# Reshaping an antibody Fv against FliS, one round at a time

The target is the flagellar secretion chaperone FliS, from bacteria.

Target sequence: MAFRKKGLASYGEVSIQAGTAYADSVQLIQMLFDGLIDSLSAAEGQVERNEIEAKGQSLSRATRILLGLQGSLDIEKGGEIAANLADLYDYCTRRLMHANLKNDLEAIQEVKRLISEVREAWAQVPELLQQQQVASVG

Starting antibody, heavy chain (H:) and light chain (L:), each numbered sequentially: VH: QVQLQESGPGLVKPSETLSLTCAVSGYSISSGVNWGWIRQPPGKGLEWIGSILHSGSTIYNPSLKSRVTISVDTSKNQFSLKLSSVTAADTAVYYCAGQNSGDLTFSNWGQGTLVTVSS VL: QSVLTQPPSVSAAPGQKVTISCSGSSSNIMIFFASWYQQLPGTAPKRLIYDDSLRTSGIPDRFSGSKSGTSATLGITGLQTGDEADYYCGTFDFKIPNVFGGGTKLEIK

Backbone model:
Amino acid sequence: MAFRKKGLASYGEVSIQAGTAYADSVQLIQMLFDGLIDSLSAAEGQVERNEIEAKGQSLSRATRILLGLQGSLDIEKGGEIAANLADLYDYCTRRLMHANLKNDLEAIQEVKRLISEVREAWAQVPELLQQQQVASVG
Amino acid sequence: QVQLQESGPGLVKPSETLSLTCAVSGYSISSGVNWGWIRQPPGKGLEWIGSILHSGSTIYNPSLKSRVTISVDTSKNQFSLKLSSVTAADTAVYYCAGQNSGDLTFSNWGQGTLVTVSS
Amino acid sequence: QSVLTQPPSVSAAPGQKVTISCSGSSSNIMIFFASWYQQLPGTAPKRLIYDDSLRTSGIPDRFSGSKSGTSATLGITGLQTGDEADYYCGTFDFKIPNVFGGGTKLEIK
Repeated sequence: MAFRKKGLASYGEVSIQAGTAYADSVQLIQMLFDGLIDSLSAAEGQVERNEIEAKGQSLSRATRILLGLQGSLDIEKGGEIAANLADLYDYCTRRLMHANLKNDLEAIQEVKRLISEVREAWAQVPELLQQQQVASVG
Repeated sequence: QVQLQESGPGLVKPSETLSLTCAVSGYSISSGVNWGWIRQPPGKGLEWIGSILHSGSTIYNPSLKSRVTISVDTSKNQFSLKLSSVTAADTAVYYCAGQNSGDLTFSNWGQGTLVTVSS
Repeated sequence: QSVLTQPPSVSAAPGQKVTISCSGSSSNIMIFFASWYQQLPGTAPKRLIYDDSLRTSGIPDRFSGSKSGTSATLGITGLQTGDEADYYCGTFDFKIPNVFGGGTKLEIK
């Protein structure tokens, strides 16, 4: 899909130019991705063990984190990339609602894969800044 | 089972650096948990100082960010707080705590250590 | 002054019930998760409630949590003298990722 490093790095660069709030925003979003992946992993195991009430609690947490991630997007500054992320988060929310209703393990795993790709790209934003610093010193 | 214990000087002079260490036992500090520092001025409420994520990244309270450093020593199973340029307003009980990465709450707390900033 | 607003104190008699409110906003309490901590005199805080309404293991069911809109509520029934403590709400917020309320002192009279 089109959420590769280049696009996400541009989104991160816009946030960096917003000053110290951007540094907190990068780590804050990383906290949310980690919590989302943890909640999905818990739900995955709970479906496998037929722990329906616990699975519902885990998916509810995951869905609320997705809503928070969607609410954190700066569509004005992020342009097409932020819009594409918003569509992805909305899709993931709908898939988790389906998974909760049908105990659909594959839907949980699909969302986990999609979010893991975004998290991996997001984790690289500080590294990209370091590469720019090395070039300016060189 | 999981226990956290703060240590460090109880008295720090103004303008110096407050430095605390949290020893973690019964749990590996490099596991998938975040670690945080929270403080409480005498007679007042709780204030989150910052956390170090299991990824190694740090996030700080904006009001303190310019003066705070949190770090981890995996070989000693410890994490630490440095708060620079302290004033009397930094007098507080300092707690270390484990932060759940999923629900973002602080479930395991140290007993706290009072740090007084005074001449 | 606090992002999360709590009454400074509440009081009730033993055996009665009390609620403690926590007023937040659409950017914290409404979107994310409310948590509650009990701090007995001279001790570290202890988590009572997370995810709005889930009790920490070992917390009796006379402690309950709920959320409506931008407000969270801690309920305590069957009050005991040992419940006399300060109570703090907490949540995730985009400006201050881990924010606590100012605290509510519960007095058992």

Everything below, structures and binding effects alike, was predicted by computation; nothing was measured.

## Round 1: tyrosine in place of L:Phe33

The predicted outcome of this mutation was a large loss of affinity, so the working design stayed as it was. L:Phe33 sits in CDR-L1, where it packed against the target's Arg61, Arg64 and Ile65. With tyrosine there, the model could not place the antibody reliably, so no new contacts can be read. Tyrosine adds a polar hydroxyl to the same ring, and perhaps this pocket had no good place for it.

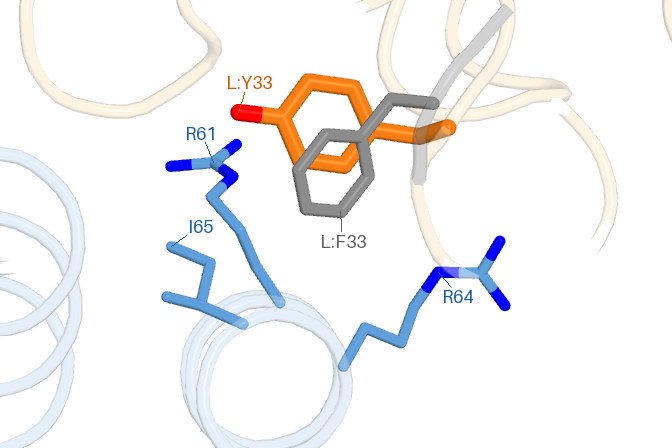
Tyrosine in place of L:Phe33, with the old side chain in gray, the new one in orange and the target's Arg61, Arg64 and Ile65 in blue. Throughout, dashed lines are the polar contacts of just the one model drawn; only those that persist from model to model count as bonds in the text.

## Round 2: tyrosine in place of H:Leu53, asparagine in place of H:His54, tyrosine in place of H:Ser57, tyrosine in place of L:Phe32

With these four mutations together, interaction with the target was predicted to be strongly disfavored, and none was kept. In CDR-H2, H:Leu53 had packed on the target's Gln30 and Met31, while H:His54 and H:Ser57 only grazed Asp34 and Gln27. In CDR-L1, L:Phe32 had packed on Leu32 and Gly68, and its backbone hydrogen-bonded to Arg64. The model settled on no dependable arrangement for the variant. Putting polar hydroxyls near greasy Met31 and Leu32 may have hurt, but the four changes cannot be separated.

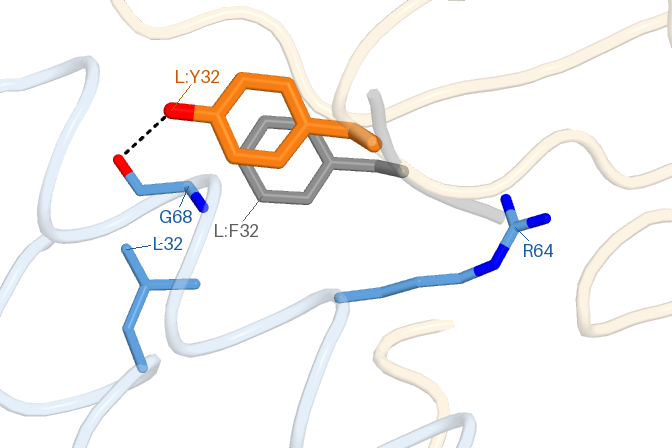
Tyrosine in place of L:Phe32, near the target's Leu32, Arg64 and Gly68.

## Round 3: glycine in place of H:Ser57

What this mutation did to predicted binding was strengthen it, and glycine was carried into the working design. H:Ser57, in CDR-H2, made only slight contact with the target's Gln27, and glycine did the same. The contacts therefore don't explain the gain. Glycine has no side chain and gives the loop more freedom, which is one possible reason.

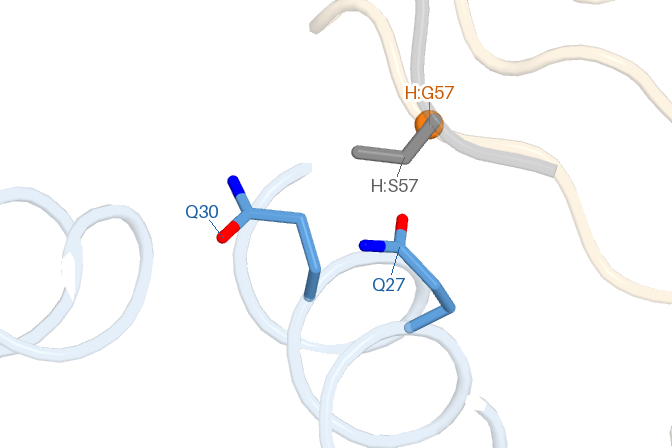
Glycine in place of H:Ser57, near the target's Gln27 and Gln30.

## Round 4: leucine in place of L:Phe92

The predicted outcome was a loss of affinity, and the phenylalanine stayed. L:Phe92, in CDR-L3, had packed on the target's Leu28 and Leu32; leucine kept only Leu28. Elsewhere, H:Lys65 lost its salt bridge with Asp24, and H:Ile59 moved from Leu28 to Met31. Leucine is smaller and has no aromatic ring, so it probably covered less of the greasy surface in this setting.

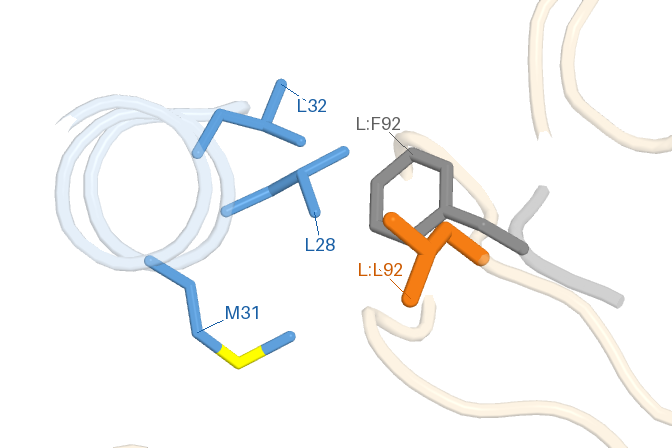
Leucine in place of L:Phe92, near the target's Leu28, Met31 and Leu32.

## Round 5: glycine in place of H:Ser30, serine in place of H:Gly102, methionine in place of L:Phe33

Under this triple variant, interaction with the target was predicted to be favored, and all three mutations joined the working design. H:Ser30, in CDR-H1, had no steady contact with the target, and neither did its glycine replacement. In CDR-H3, H:Gly102 had only brushed the target, whereas serine packed on Asp38. At L:33, methionine kept the packing on Arg61 and Arg64 but gave up Ile65. H:His54 also gained a hydrogen bond to Asp38. Serine's added side chain may have helped, though the gain belongs to the set.

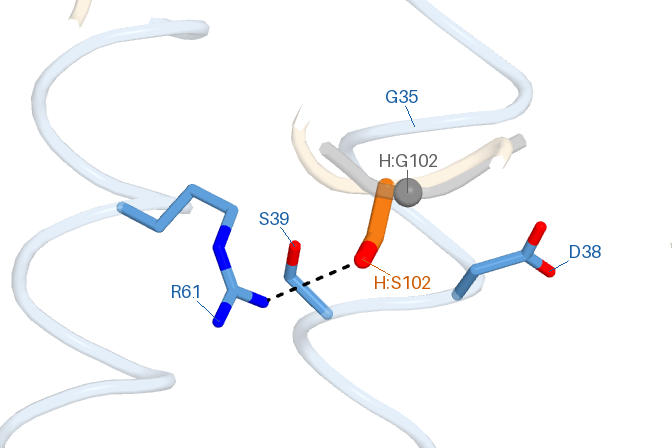
Serine in place of H:Gly102, near the target's Gly35, Asp38, Ser39 and Arg61.

## Round 6: lysine in place of L:Phe94

This mutation was predicted to weaken binding, and it was dropped. L:Phe94, in CDR-L3, had packed on the target's Leu32, Gly68 and Ser72. The lysine side chain instead hydrogen-bonded to the backbone of Gly71, while H:Asp103 newly packed on Arg61. A charged chain is a poor substitute for an aromatic ring beside Leu32, and the new hydrogen bond apparently did not make up the difference.

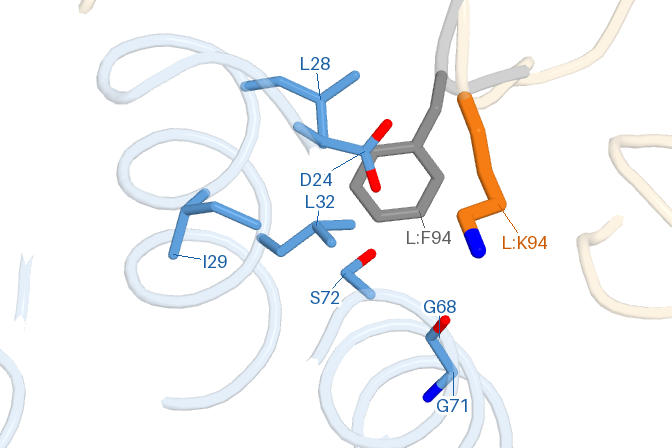
Lysine in place of L:Phe94, near the target's Leu32, Gly68, Gly71 and Ser72.

## Round 7: leucine in place of L:Ile31

The predicted outcome was a loss of affinity, leaving the working design unchanged. L:Ile31, in CDR-L1, had touched the target's Arg64, Leu67 and Gly68 only lightly. Leucine packed more firmly on Leu67 and Gly68, and H:Asp103 gained packing on Arg61. On contacts alone this looks like an improvement, so they don't explain the result.

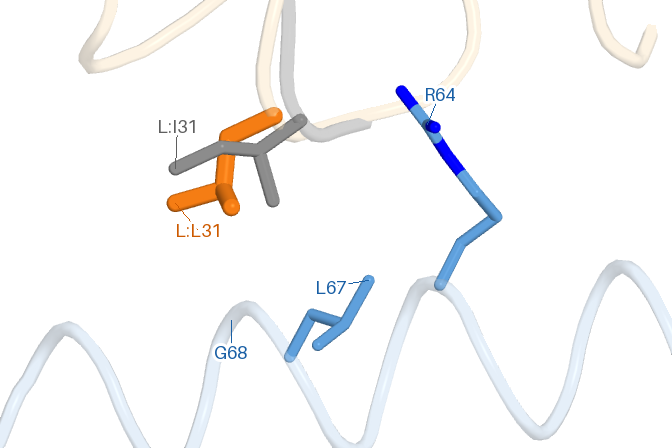
Leucine in place of L:Ile31, near the target's Arg64, Leu67 and Gly68.

## Round 8: phenylalanine in place of H:Leu53, methionine in place of H:Leu104, glutamate in place of L:Ile31, histidine in place of L:Asp51

Interaction with the target was predicted to be strongly disfavored under this variant, and it was set aside. H:Leu53 in CDR-H2 and H:Leu104 in CDR-H3 had both packed on the target's Met31. L:Ile31 made light contact, and L:Asp51, in CDR-L2, held a salt bridge with Arg61. The variant gave no reliable structure to compare. Histidine lacks aspartate's negative charge, so losing that salt bridge is a plausible part of the cost.

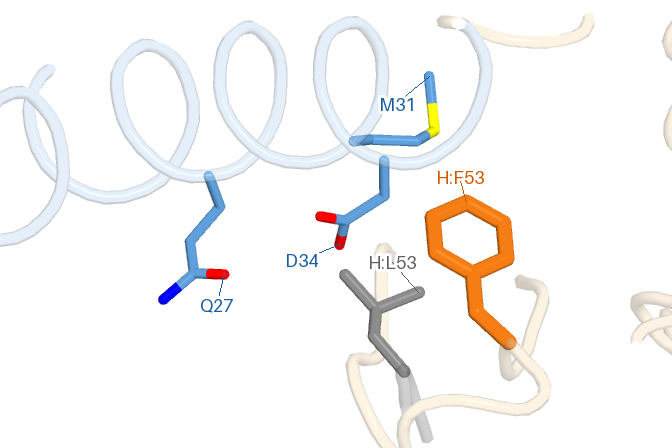
Phenylalanine in place of H:Leu53, near the target's Gln27, Met31 and Asp34.

## Round 9: asparagine in place of H:Ser55, glutamate in place of H:Asp103, methionine in place of L:Asp51, glutamate in place of L:Asp52

What these mutations did to predicted binding was weaken it greatly, and none went forward. H:Ser55, in CDR-H2, had hydrogen-bonded to the target's Asp34, and H:Asp103, in CDR-H3, lay near Arg61. In CDR-L2, L:Asp51 and L:Asp52 had formed salt bridges with Arg61 and Arg64. Again, the model offered no trustworthy pose. Uncharged methionine cannot pair with Arg61 as aspartate did, which may account for some of the loss.

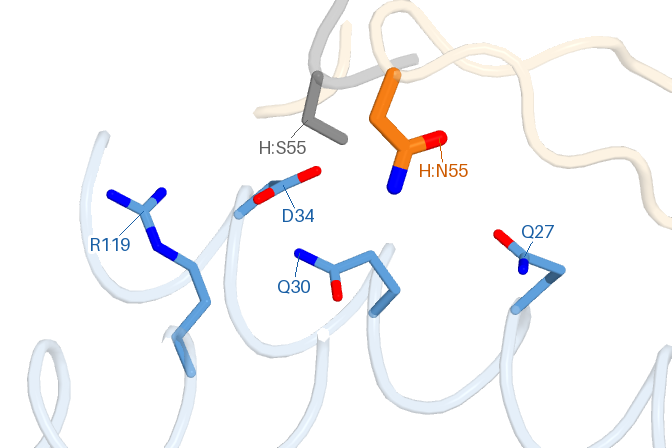
Asparagine in place of H:Ser55, near the target's Gln27, Gln30, Asp34 and Arg119.

## Round 10: tryptophan in place of H:Gln99, tyrosine in place of H:Ser101, valine in place of L:Phe92, alanine in place of L:Phe94

The predicted outcome was a large loss of affinity, and the working design stood. In CDR-H3, H:Gln99 had lightly touched the target's Met31, and H:Ser101 had hydrogen-bonded to Asp38. In CDR-L3, L:Phe92 had packed on Leu28, Met31 and Leu32, and L:Phe94 on Leu32, Gly68 and Ser72. The variant's own contacts could not be read with confidence. Shrinking two aromatic side chains probably removed greasy packing, though the bulkier heavy-chain residues may also have contributed.

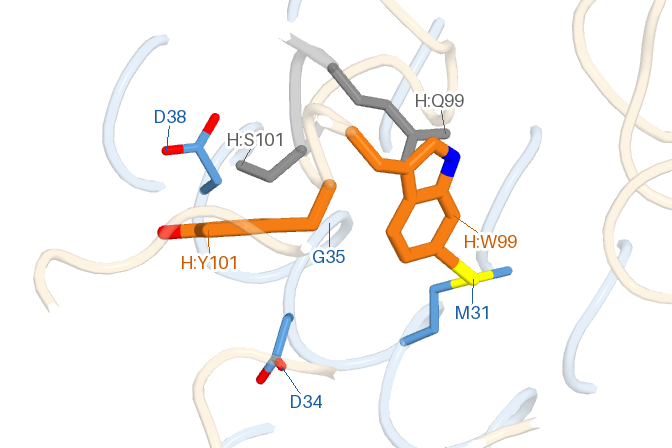
Tyrosine in place of H:Ser101 and tryptophan in place of H:Gln99, near the target's Met31, Asp34, Gly35 and Asp38.

## Round 11: phenylalanine in place of H:Ser55, valine in place of H:Thr58, tyrosine in place of H:Ile59, asparagine in place of H:Ser102

Interaction with the target was predicted to be strongly disfavored here too, and the set was rejected. In CDR-H2, H:Ser55 had hydrogen-bonded to the target's Asp34, H:Thr58 had skimmed Gln27, and H:Ile59 had packed on Gln27 and Leu28. H:Ser102, in CDR-H3, had packed on Asp38. No dependable pose emerged. Large rings at H:55 and H:59 may have crowded the interface, but nothing isolates their effect.

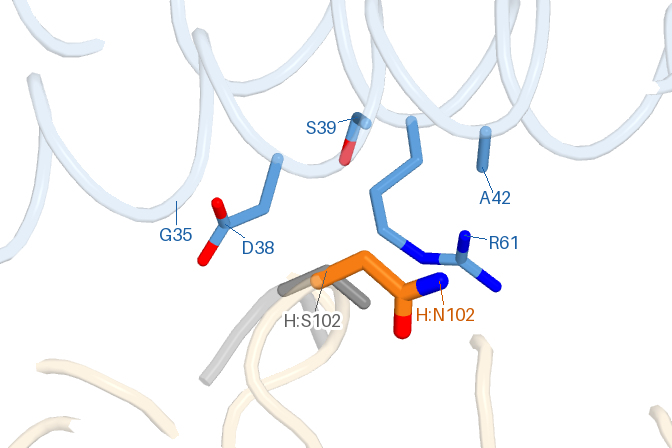
Asparagine in place of H:Ser102, near the target's Gly35, Asp38, Ser39 and Arg61.

## Round 12: tyrosine in place of H:Val33, leucine in place of L:Ile31, proline in place of L:Thr56, isoleucine in place of L:Phe94

Together these mutations were predicted to weaken binding, and they were not adopted. H:Val33 (CDR-H1) and L:Thr56 (CDR-L2) had no steady contact with the target before or after. Leucine at L:31 packed on Gly71. Isoleucine at L:94 packed on Asp24, giving up Leu32, Gly68 and Ser72. H:Lys65 lost its salt bridge with Asp24, and L:Met33 lost its packing on Arg61. Trading a greasy neighbor for an acidic one suits isoleucine badly, a likely part of the loss.

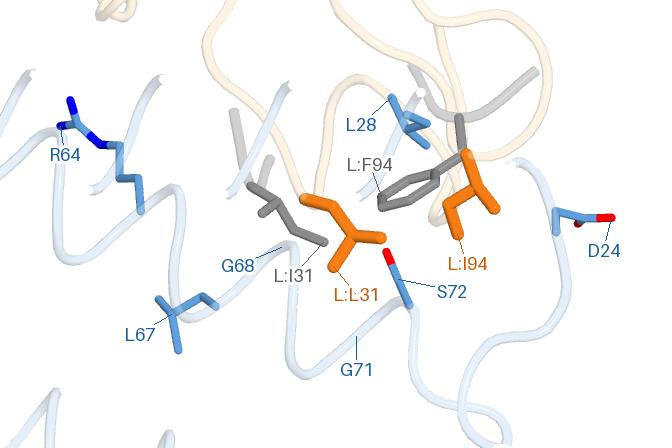
Isoleucine in place of L:Phe94 and leucine in place of L:Ile31, near the target's Asp24, Leu32, Gly68 and Gly71.

## Round 13: arginine in place of H:His54, threonine in place of L:Ile31, leucine in place of L:Phe92, alanine in place of L:Pro97

The predicted outcome was a gain of affinity, and all four mutations entered the working design. In CDR-H2, H:His54 had packed on the target's Asp34 and hydrogen-bonded to Asp38; arginine formed salt bridges with both, despite lying close to the like-charged Arg119. Threonine at L:31 still touched only lightly. In CDR-L3, leucine at L:92 kept Met31 but lost Leu28 and Leu32, and alanine at L:97 loosened the contact with Leu28. The new charge pairing is the likeliest source of the gain, but the set was never split.

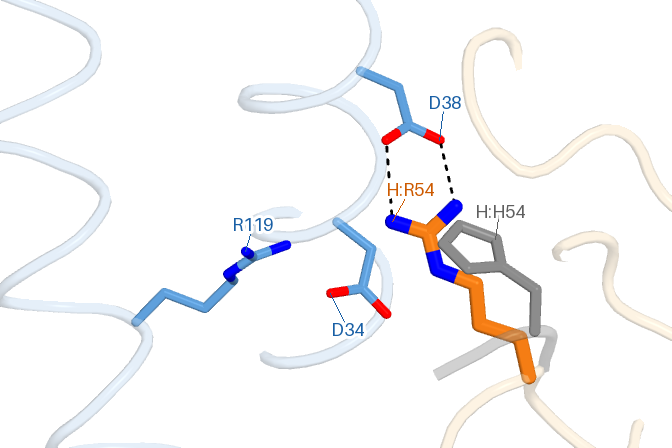
Arginine in place of H:His54, near the target's Asp34, Asp38 and Arg119.

## Round 14: valine in place of L:Lys95

This mutation was predicted to leave binding about as it was, and the lysine was retained. L:Lys95, in CDR-L3, packed on the target's Tyr22 and shared a backbone-to-backbone hydrogen bond with Ala23. Valine did both as well. Lysine's charge therefore seems to have mattered little here.

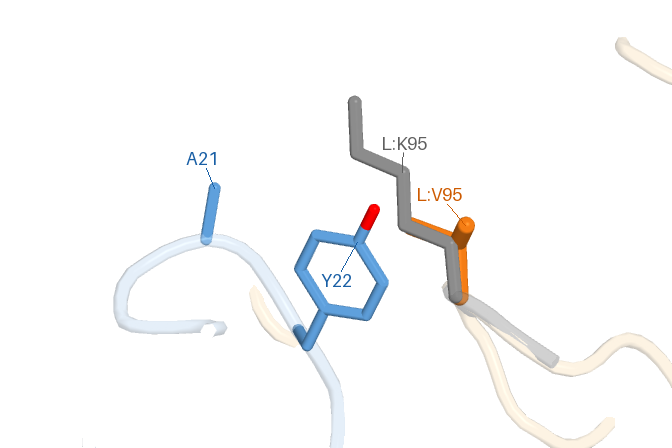
Valine in place of L:Lys95, near the target's Ala21 and Tyr22.

## Round 15: tryptophan in place of L:Tyr50, asparagine in place of L:Leu54, arginine in place of L:Lys95, tryptophan in place of L:Ile96

Interaction with the target was predicted to be disfavored under this variant, and the working design was kept. L:Tyr50, in the framework, grazed Arg61, as did its tryptophan replacement. In CDR-L2, L:Leu54 had packed on the target's Gln57, which asparagine scarcely reached. In CDR-L3, arginine at L:95 lost both Tyr22 and the backbone bond to Ala23, and tryptophan at L:96 lost its light touch on Ala23. H:Asp103 also stopped packing on Arg61. The loss of several contacts at once fits the result, without singling out a mutation.

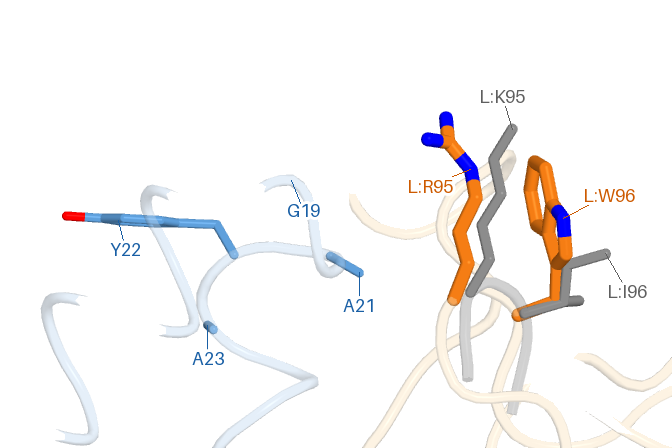
Arginine in place of L:Lys95 and tryptophan in place of L:Ile96, near the target's Ala21, Tyr22 and Ala23.

## The design that came out ahead

The best design overall was the one set in round 13, combining the mutations of rounds 3, 5 and 13. Its predicted binding was far better than the starting antibody's.

Final antibody, heavy and light chains: VH: QVQLQESGPGLVKPSETLSLTCAVSGYSIGSGVNWGWIRQPPGKGLEWIGSILRSGGTIYNPSLKSRVTISVDTSKNQFSLKLSSVTAADTAVYYCAGQNSSDLTFSNWGQGTLVTVSS VL: QSVLTQPPSVSAAPGQKVTISCSGSSSNIMTFMASWYQQLPGTAPKRLIYDDSLRTSGIPDRFSGSKSGTSATLGITGLQTGDEADYYCGTLDFKIANVFGGGTKLEIK

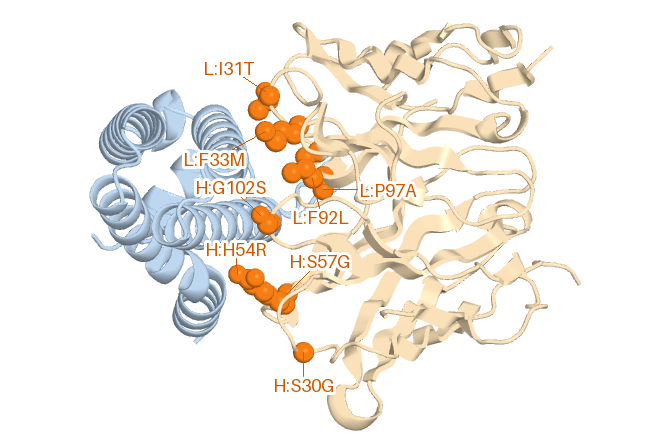
The whole final complex, with the target in pale blue, the binder in pale orange and the side chains that differ from the start as orange spheres.

## What FliS wants from a binder

The predictions favor matching charge with charge. The target's Asp34 and Asp38 suit a basic side chain at H:54, where arginine arrived in a winning set. Its Arg61 and Arg64 suit the acids L:Asp51 and L:Asp52; every set that replaced L:Asp51 lost badly, though never on its own.

The greasy patch around Leu28, Met31 and Leu32 favors hydrophobic side chains: leucine at H:53 and H:104, isoleucine at H:59, and phenylalanine at L:32 and L:94. At L:94, lysine lost when tried alone, and alanine and isoleucine sat in losing sets. L:92 depends on its surroundings, since leucine lost alone but belonged to a winning set later.

At L:33, avoid tyrosine; methionine came in with a favorable set. Small residues look safest at H:55, H:57, H:101 and H:102, with glycine at H:57 the only one of these supported by a mutation tested alone. At L:31, avoid leucine; threonine was accepted in company. L:95 tolerates valine or lysine, provided the contacts with Tyr22 and Ala23 survive.